Redesigning a nanobody against a dithiol-disulfide isomerase

The starting design is a 122-residue nanobody with no reliably predicted position on its target, a dithiol-disulfide isomerase from Lacticaseibacillus. All structures here are computed, and each effect reflects how a modelled interface is rated, not a measurement.

Target sequence: MFLFVNPLGAQCRQAEAAVFRLQQESRQKVDLHVAMLLNFQVITDILTHHHQDPKDLNLRNLVNDAAYQVALDFKAAQLQGNQKARQLLLGEQEMFNDGNFTYDPAFAMALVSGYHLNQAAFLDDRQRLATTRCLDSDQHMAQEMGVTQAPDVVVFDTASLDAGVKLGNTRNYQRLKAVCEKLAEPTSPSMLHVL

Starting nanobody: QVQLQESGGGSVQPGGSLTLSCAASGYTDSIISIGWFRQAPGKENEGVAAILWAVGRPTYADSVKGRFTISRDNAKDTVYLRMNSLKPEDTAIYYCASLNMPPITEEFVDYWGQGTQVTVSS

Predicted starting complex, target first:
Amino acid sequence: MFLFVNPLGAQCRQAEAAVFRLQQESRQKVDLHVAMLLNFQVITDILTHHHQDPKDLNLRNLVNDAAYQVALDFKAAQLQGNQKARQLLLGEQEMFNDGNFTYDPAFAMALVSGYHLNQAAFLDDRQRLATTRCLDSDQHMAQEMGVTQAPDVVVFDTASLDAGVKLGNTRNYQRLKAVCEKLAEPTSPSMLHVL
Amino acid sequence: QVQLQESGGGSVQPGGSLTLSCAASGYTDSIISIGWFRQAPGKENEGVAAILWAVGRPTYADSVKGRFTISRDNAKDTVYLRMNSLKPEDTAIYYCASLNMPPITEEFVDYWGQGTQVTVSS
Repeated sequence: MFLFVNPLGAQCRQAEAAVFRLQQESRQKVDLHVAMLLNFQVITDILTHHHQDPKDLNLRNLVNDAAYQVALDFKAAQLQGNQKARQLLLGEQEMFNDGNFTYDPAFAMALVSGYHLNQAAFLDDRQRLATTRCLDSDQHMAQEMGVTQAPDVVVFDTASLDAGVKLGNTRNYQRLKAVCEKLAEPTSPSMLHVL
Repeated sequence: QVQLQESGGGSVQPGGSLTLSCAASGYTDSIISIGWFRQAPGKENEGVAAILWAVGRPTYADSVKGRFTISRDNAKDTVYLRMNSLKPEDTAIYYCASLNMPPITEEFVDYWGQGTQVTVSS
């Protein structure tokens, strides 16, 4: 299962909640990949969601910087565990609820400490070329799956190698659960996986 | 799993103060936020206040801003709701809840406490 999110979390909260609930409650193992979507349309959608001018260059630069920093933080934190990275992401998204798009490194580091991540490793890892390549990989996967906006959910059965089911902005836990159960039917020795 | 135990409820006159406590136990590293909900007689459940677990950042409903304070004891897995300038409208059963997302809404609740009664009577 792939969950494409904007790094600032604006419109993605309900989809995130549905997907994370499914992974936690599913009888079958759900391999989840959380992908950071970084494109021109994501910046526009964030500003529009907050009722701000999407043509304001200063606001666009603030949003772009904040989104990139949050995305780097997420990928760096994944090296210490997916649950810790998810906790960091959800906490960092609280910086931007009021439409102030200033990234606060002190708040980010407080979350890193509070979730017991190794701070020195985190700071080193977020500067590595491998971390930047993980973000580039998320953009390539979005292109391959036809994902242009966030949130988007793509589910597929890895054993069949068939094309995934694209669910779009799903907020409905029961619909998401039904699709995953159908793909994981007992006639298939399959599980959903994360690239 | 997370278990939540509320305490500190009771009766008070208008303008009085109470402090509620919520002790969290079990797998508390999974908590994103802890908050308080209340249900008054004949009313829907209402989010009151929440705290972002890792950093202690509070949020409040407009109806309680400036009167209520939520805090976390960093040495204990305990959240406090200090309620000042209490009004008869604050009469409700108060529930501690752990949330899997920062916004204080029932949709995001993982675990509920048993509830504690607060009564403000003139």

Residues are numbered sequentially along each chain, not by an antibody scheme. Each step makes replacements in the template, the best design so far, and is compared with it.

Step 1 makes F108Y in CDR3, where the phenylalanine has no assignable partner. The replacement is computed to be unfavorable and is dropped. The nanobody remains unplaced, so contacts cannot explain the cost of the added hydroxyl.

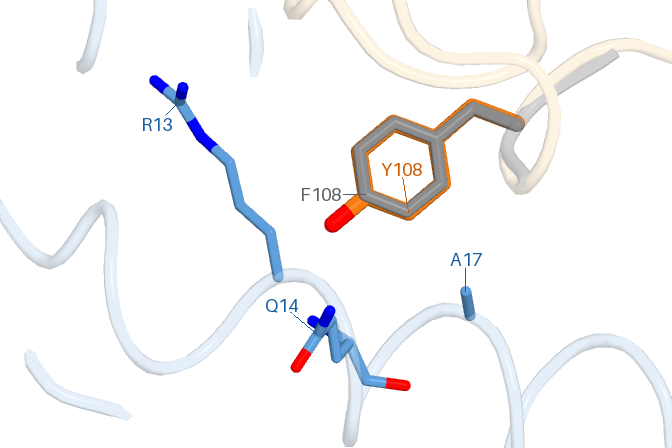
F108Y is shown with the old side chain in gray, the new one in orange, and target R13, Q14 and A17 in blue. Throughout, dashed lines are the polar contacts of just the one model drawn; the discussion ignores those that don't recur across predictions.

Step 2, Y27F+I32L+L52Y, alters two CDR1 residues and one in CDR2, all without established contacts. This set is also computed to be unfavorable. No dependable pose emerges to suggest which replacement is responsible.

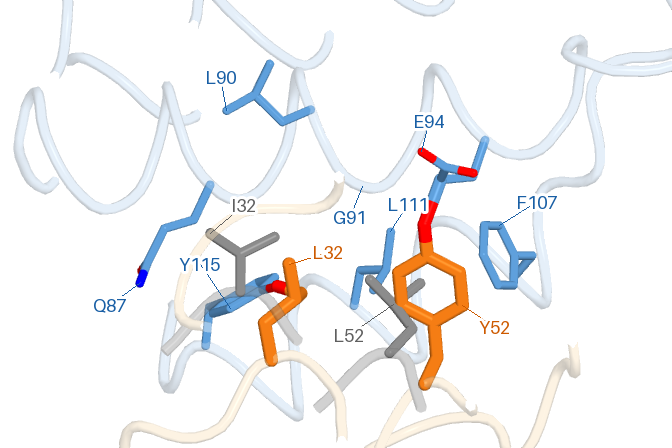
L52Y and I32L are shown with target Q87, L90, G91, E94, F107, L111 and Y115.

Step 3 changes one residue in each loop, D29N+V55Y+E107D, again with no known partners. The computed effect is unfavorable, and the starting design remains the template. Placement is still uncertain, leaving the cause open.

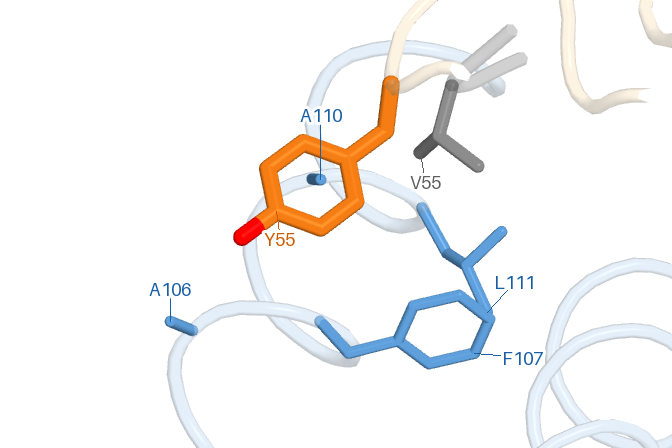
V55Y is shown with target A106, F107, A110 and L111.

Step 4, I32T, exchanges a CDR1 isoleucine of undefined contacts for a smaller, polar residue. It is computed to be favorable and enters the template. The nanobody now settles against a largely helical surface, with a backbone hydrogen bond linking its T32 to target Y115. Threonine keeps isoleucine's branching with less bulk, which may let the loop approach more closely.

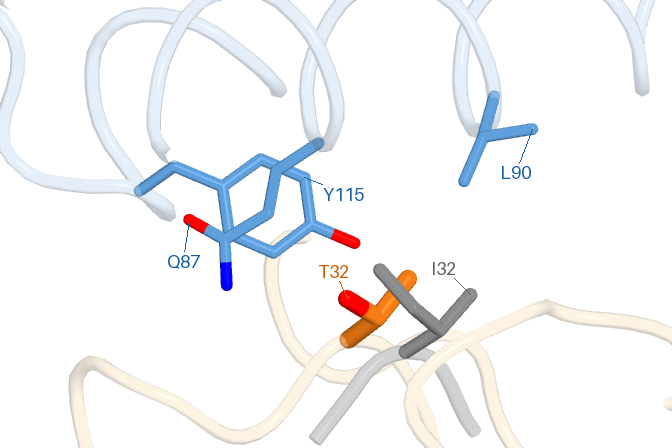
I32T is shown with target Q87, L90 and Y115.

Step 5 combines Y27L+N100Y+D110A. In the template, binder Y27 grazes target Q83, binder N100 lightly meets target R86 and L90, and binder D110 just reaches target Q24. The combination is computed to be strongly unfavorable and is discarded. The defined pose is lost, perhaps because these residues help shape their loops, although the three effects cannot be separated.

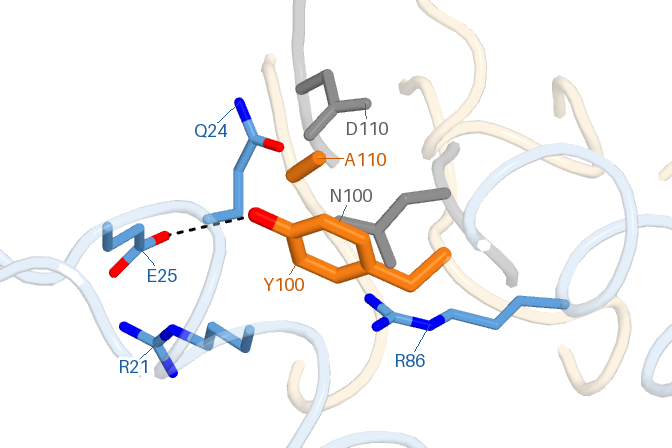
N100Y and D110A are shown with target R21, Q24, E25 and R86.

Step 6 makes P102L, replacing a CDR3 proline that rests against target L90 and E94. The change is computed to be neutral, so proline stays. Leucine keeps the contact with E94 but not with L90, suggesting some tolerance for another nonpolar side chain.

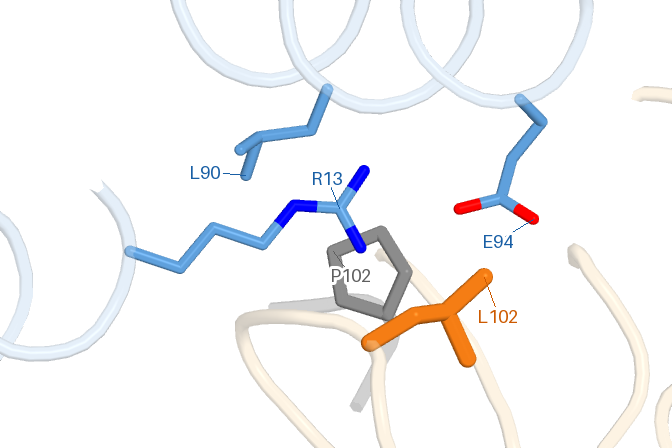
P102L is shown with target R13, L90 and E94.

In step 7, E107W puts a large aromatic group in place of a CDR3 glutamate that has no persistent target contact. The computed result is unfavorable, and glutamate is retained. The pose becomes uncertain. No lost contact of the glutamate explains this, though a change in loop shape might.

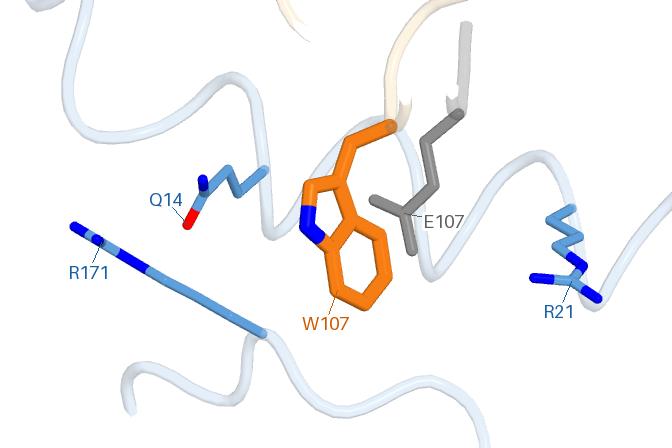
E107W is shown with target Q14, R21 and R171.

Step 8, P103E, changes a CDR3 proline that only brushes target R13. This replacement is computed to be favorable and joins I32T in the template. The glutamate lies against R13 and forms a salt bridge with it. Pairing a negative side chain with the arginine's positive charge probably accounts for the gain.

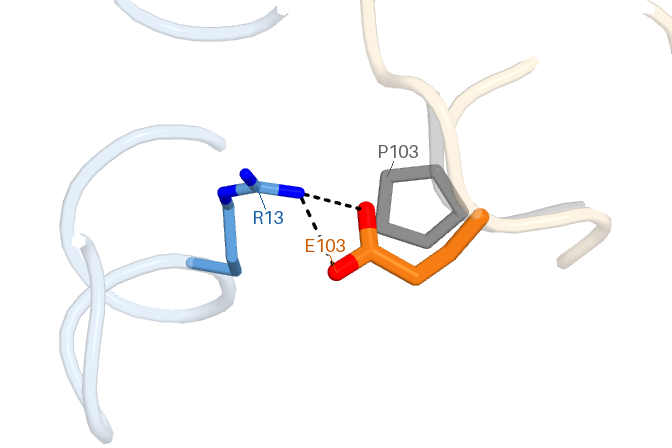
P103E is shown with target R13.

Step 9 makes L52V in CDR2, where the leucine sits against target G91. It is computed to be strongly unfavorable and is rejected. The nanobody no longer has a dependable position. A helical glycine leaves a shallow hollow that leucine can reach, and valine may be too short to fill it.

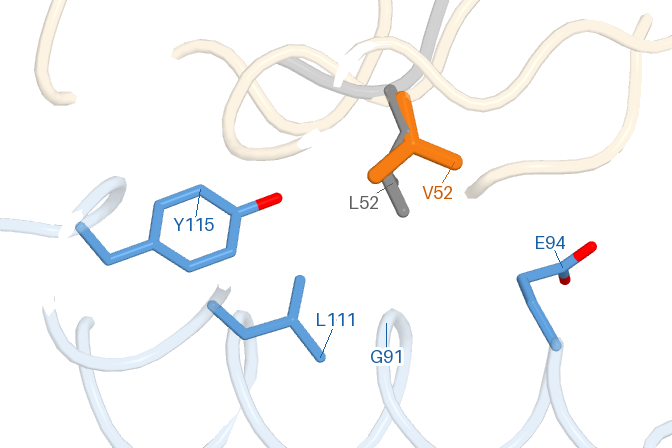
L52V is shown with target G91, E94, L111 and Y115.

Step 10 is R57K. This CDR2 arginine lies along target E94 and hydrogen bonds to its backbone. The computed effect is neutral, and the template keeps arginine. Lysine preserves the hydrogen bond without the packing, so the bond may be the more useful interaction.

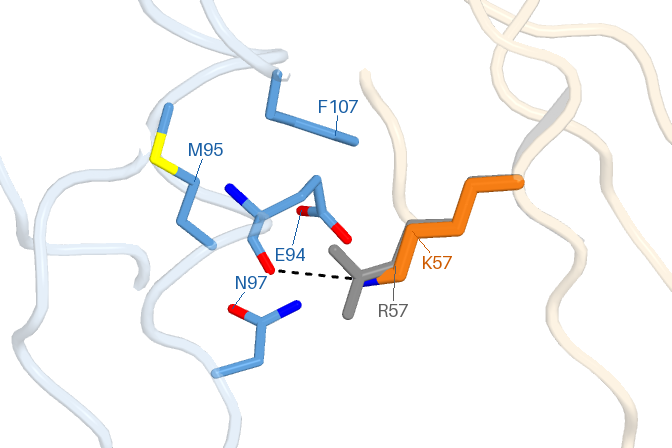
R57K is shown with target E94, M95, N97 and F107.

Step 11 introduces S30P at a CDR1 serine in slight contact with target Q83 and Q87. Proline is computed to be strongly unfavorable here and is not kept. No reliable pose remains. Proline restricts the backbone and removes an amide hydrogen, which could disturb a loop that meets the target through its main chain.

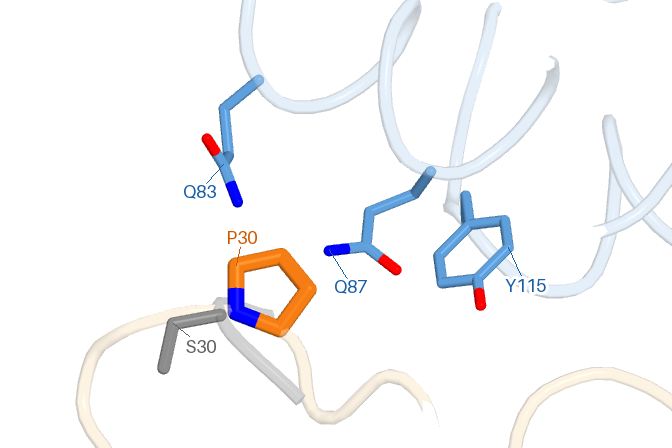
S30P is shown with target Q83, Q87 and Y115.

Step 12, S30I+I31T+P102I, revisits that serine. It also changes binder I31, which has a backbone hydrogen bond to target Q87, and binder P102, now nestled against target R13, L90 and E94. Together these are computed to be strongly unfavorable, and the template stands. The placement becomes unreliable. New branching near the backbone might strain either loop, but no single replacement can be blamed.

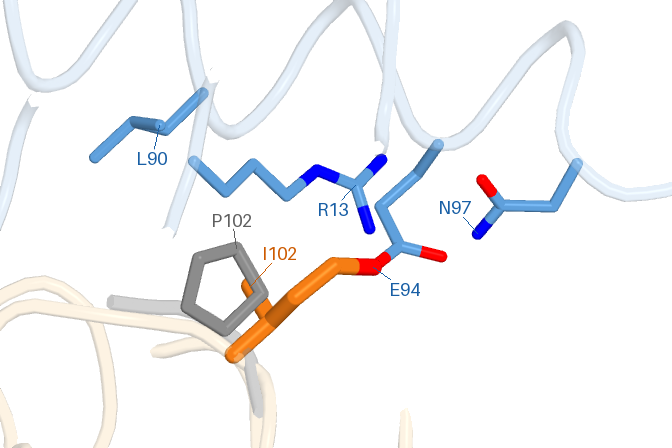
P102I is shown with target R13, L90, E94 and N97.

Step 13, L52P, returns to the leucine covering target G91. The computed outcome is strongly unfavorable, so leucine stays. As with valine, the defined pose disappears. Both results fit a need for leucine's reach, and proline may also distort the backbone.

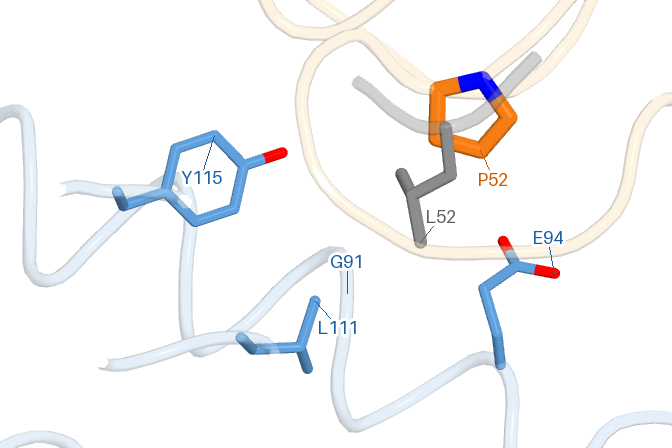
L52P is shown with target G91, E94, L111 and Y115.

Step 14 makes S30G+R57A+F108W. Beforehand, the serine skims target Q83 and Q87, the arginine bonds to the backbone of target E94, and the phenylalanine rests on target A17. The set is computed to be strongly unfavorable and is dropped. Glycine and tryptophan keep their predecessors' contacts, but alanine finds no lasting partner. Binder M101 and E103 also lose their packing against target E16 and R13, respectively. Both the missing hydrogen bond and a shift in CDR3 could contribute.

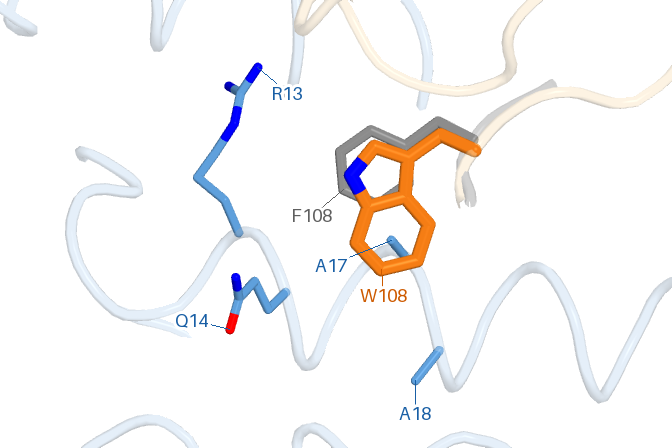
F108W is shown with target R13, Q14, A17 and A18.

Step 15 combines S30A+N100Y+F108Y. The serine and phenylalanine have the contacts just described, while the asparagine only grazes target R86 and L90. The combination is computed to be favorable, and all three are kept. Binder Y100 hydrogen bonds to the backbone of target A17 and lies against A17, F20 and R21. Binder A30 and Y108 retain the earlier contacts, while binder M101 loses its packing against target E16. The new Y100 contacts are a plausible source of the gain, but no step isolates N100Y, and it also belongs to the unfavorable set in step 5. F108Y, unfavorable alone in step 1, may likewise depend on context or simply be outweighed.

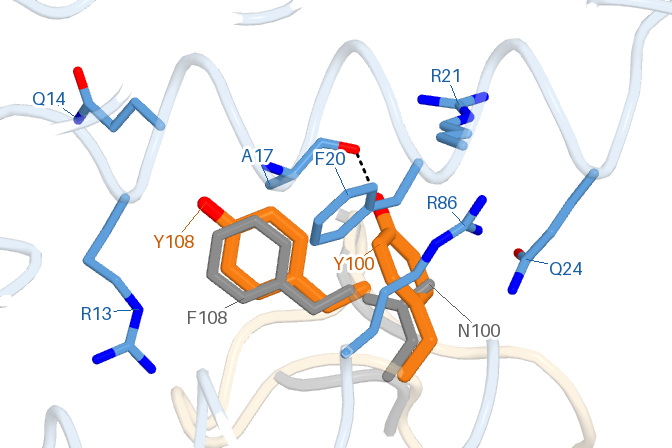
N100Y and F108Y are shown with target R13, Q14, A17, F20, R21, Q24 and R86.

The best design overall carries S30A+I32T+N100Y+P103E+F108Y. It is computed to be far more favorable than the start, and its interface is predicted with moderate confidence.

Final nanobody: QVQLQESGGGSVQPGGSLTLSCAASGYTDAITSIGWFRQAPGKENEGVAAILWAVGRPTYADSVKGRFTISRDNAKDTVYLRMNSLKPEDTAIYYCASLYMPEITEEYVDYWGQGTQVTVSS

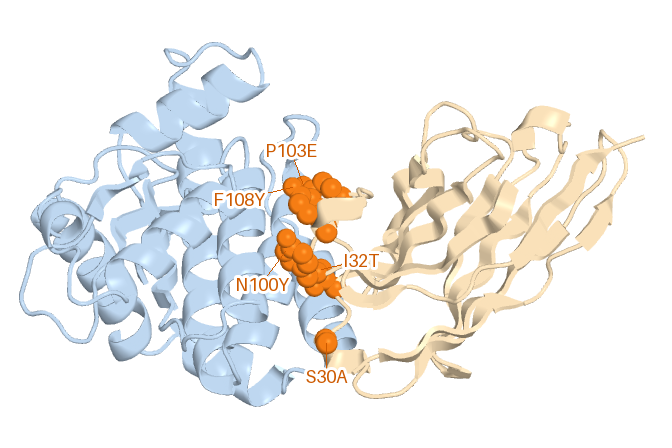
The final complex is shown with the target in pale blue, the binder in pale orange, and side chains that differ from the start as orange spheres.

Against this target, the predictions favor a binder that engages all three loops. In CDR1, binder Y27, D29, I31 and T32 form hydrogen bonds, many through the backbone, to the target patch of Q83, Q87, Y115 and H116. Threonine suits position 32, and serine or alanine is accommodated at 30. In CDR2, the preference is for leucine at 52 and a long, positive hydrogen bond donor at 57, with the nonpolar W53, A54 and V55 covering the target helix from F107 to Y115.

In CDR3, the predictions favor nonpolar packing at 101 and 102 against target L90, and an acidic residue at 103 for target R13, despite the like charge of target E94 nearby. The best design also sets tyrosines at 100 and 108 against target A17. The changes to avoid in the binder are valine or proline at 52, proline at 30 and tryptophan at 107. Removing the donor at 57 also looks risky, although that evidence comes only from a combined step.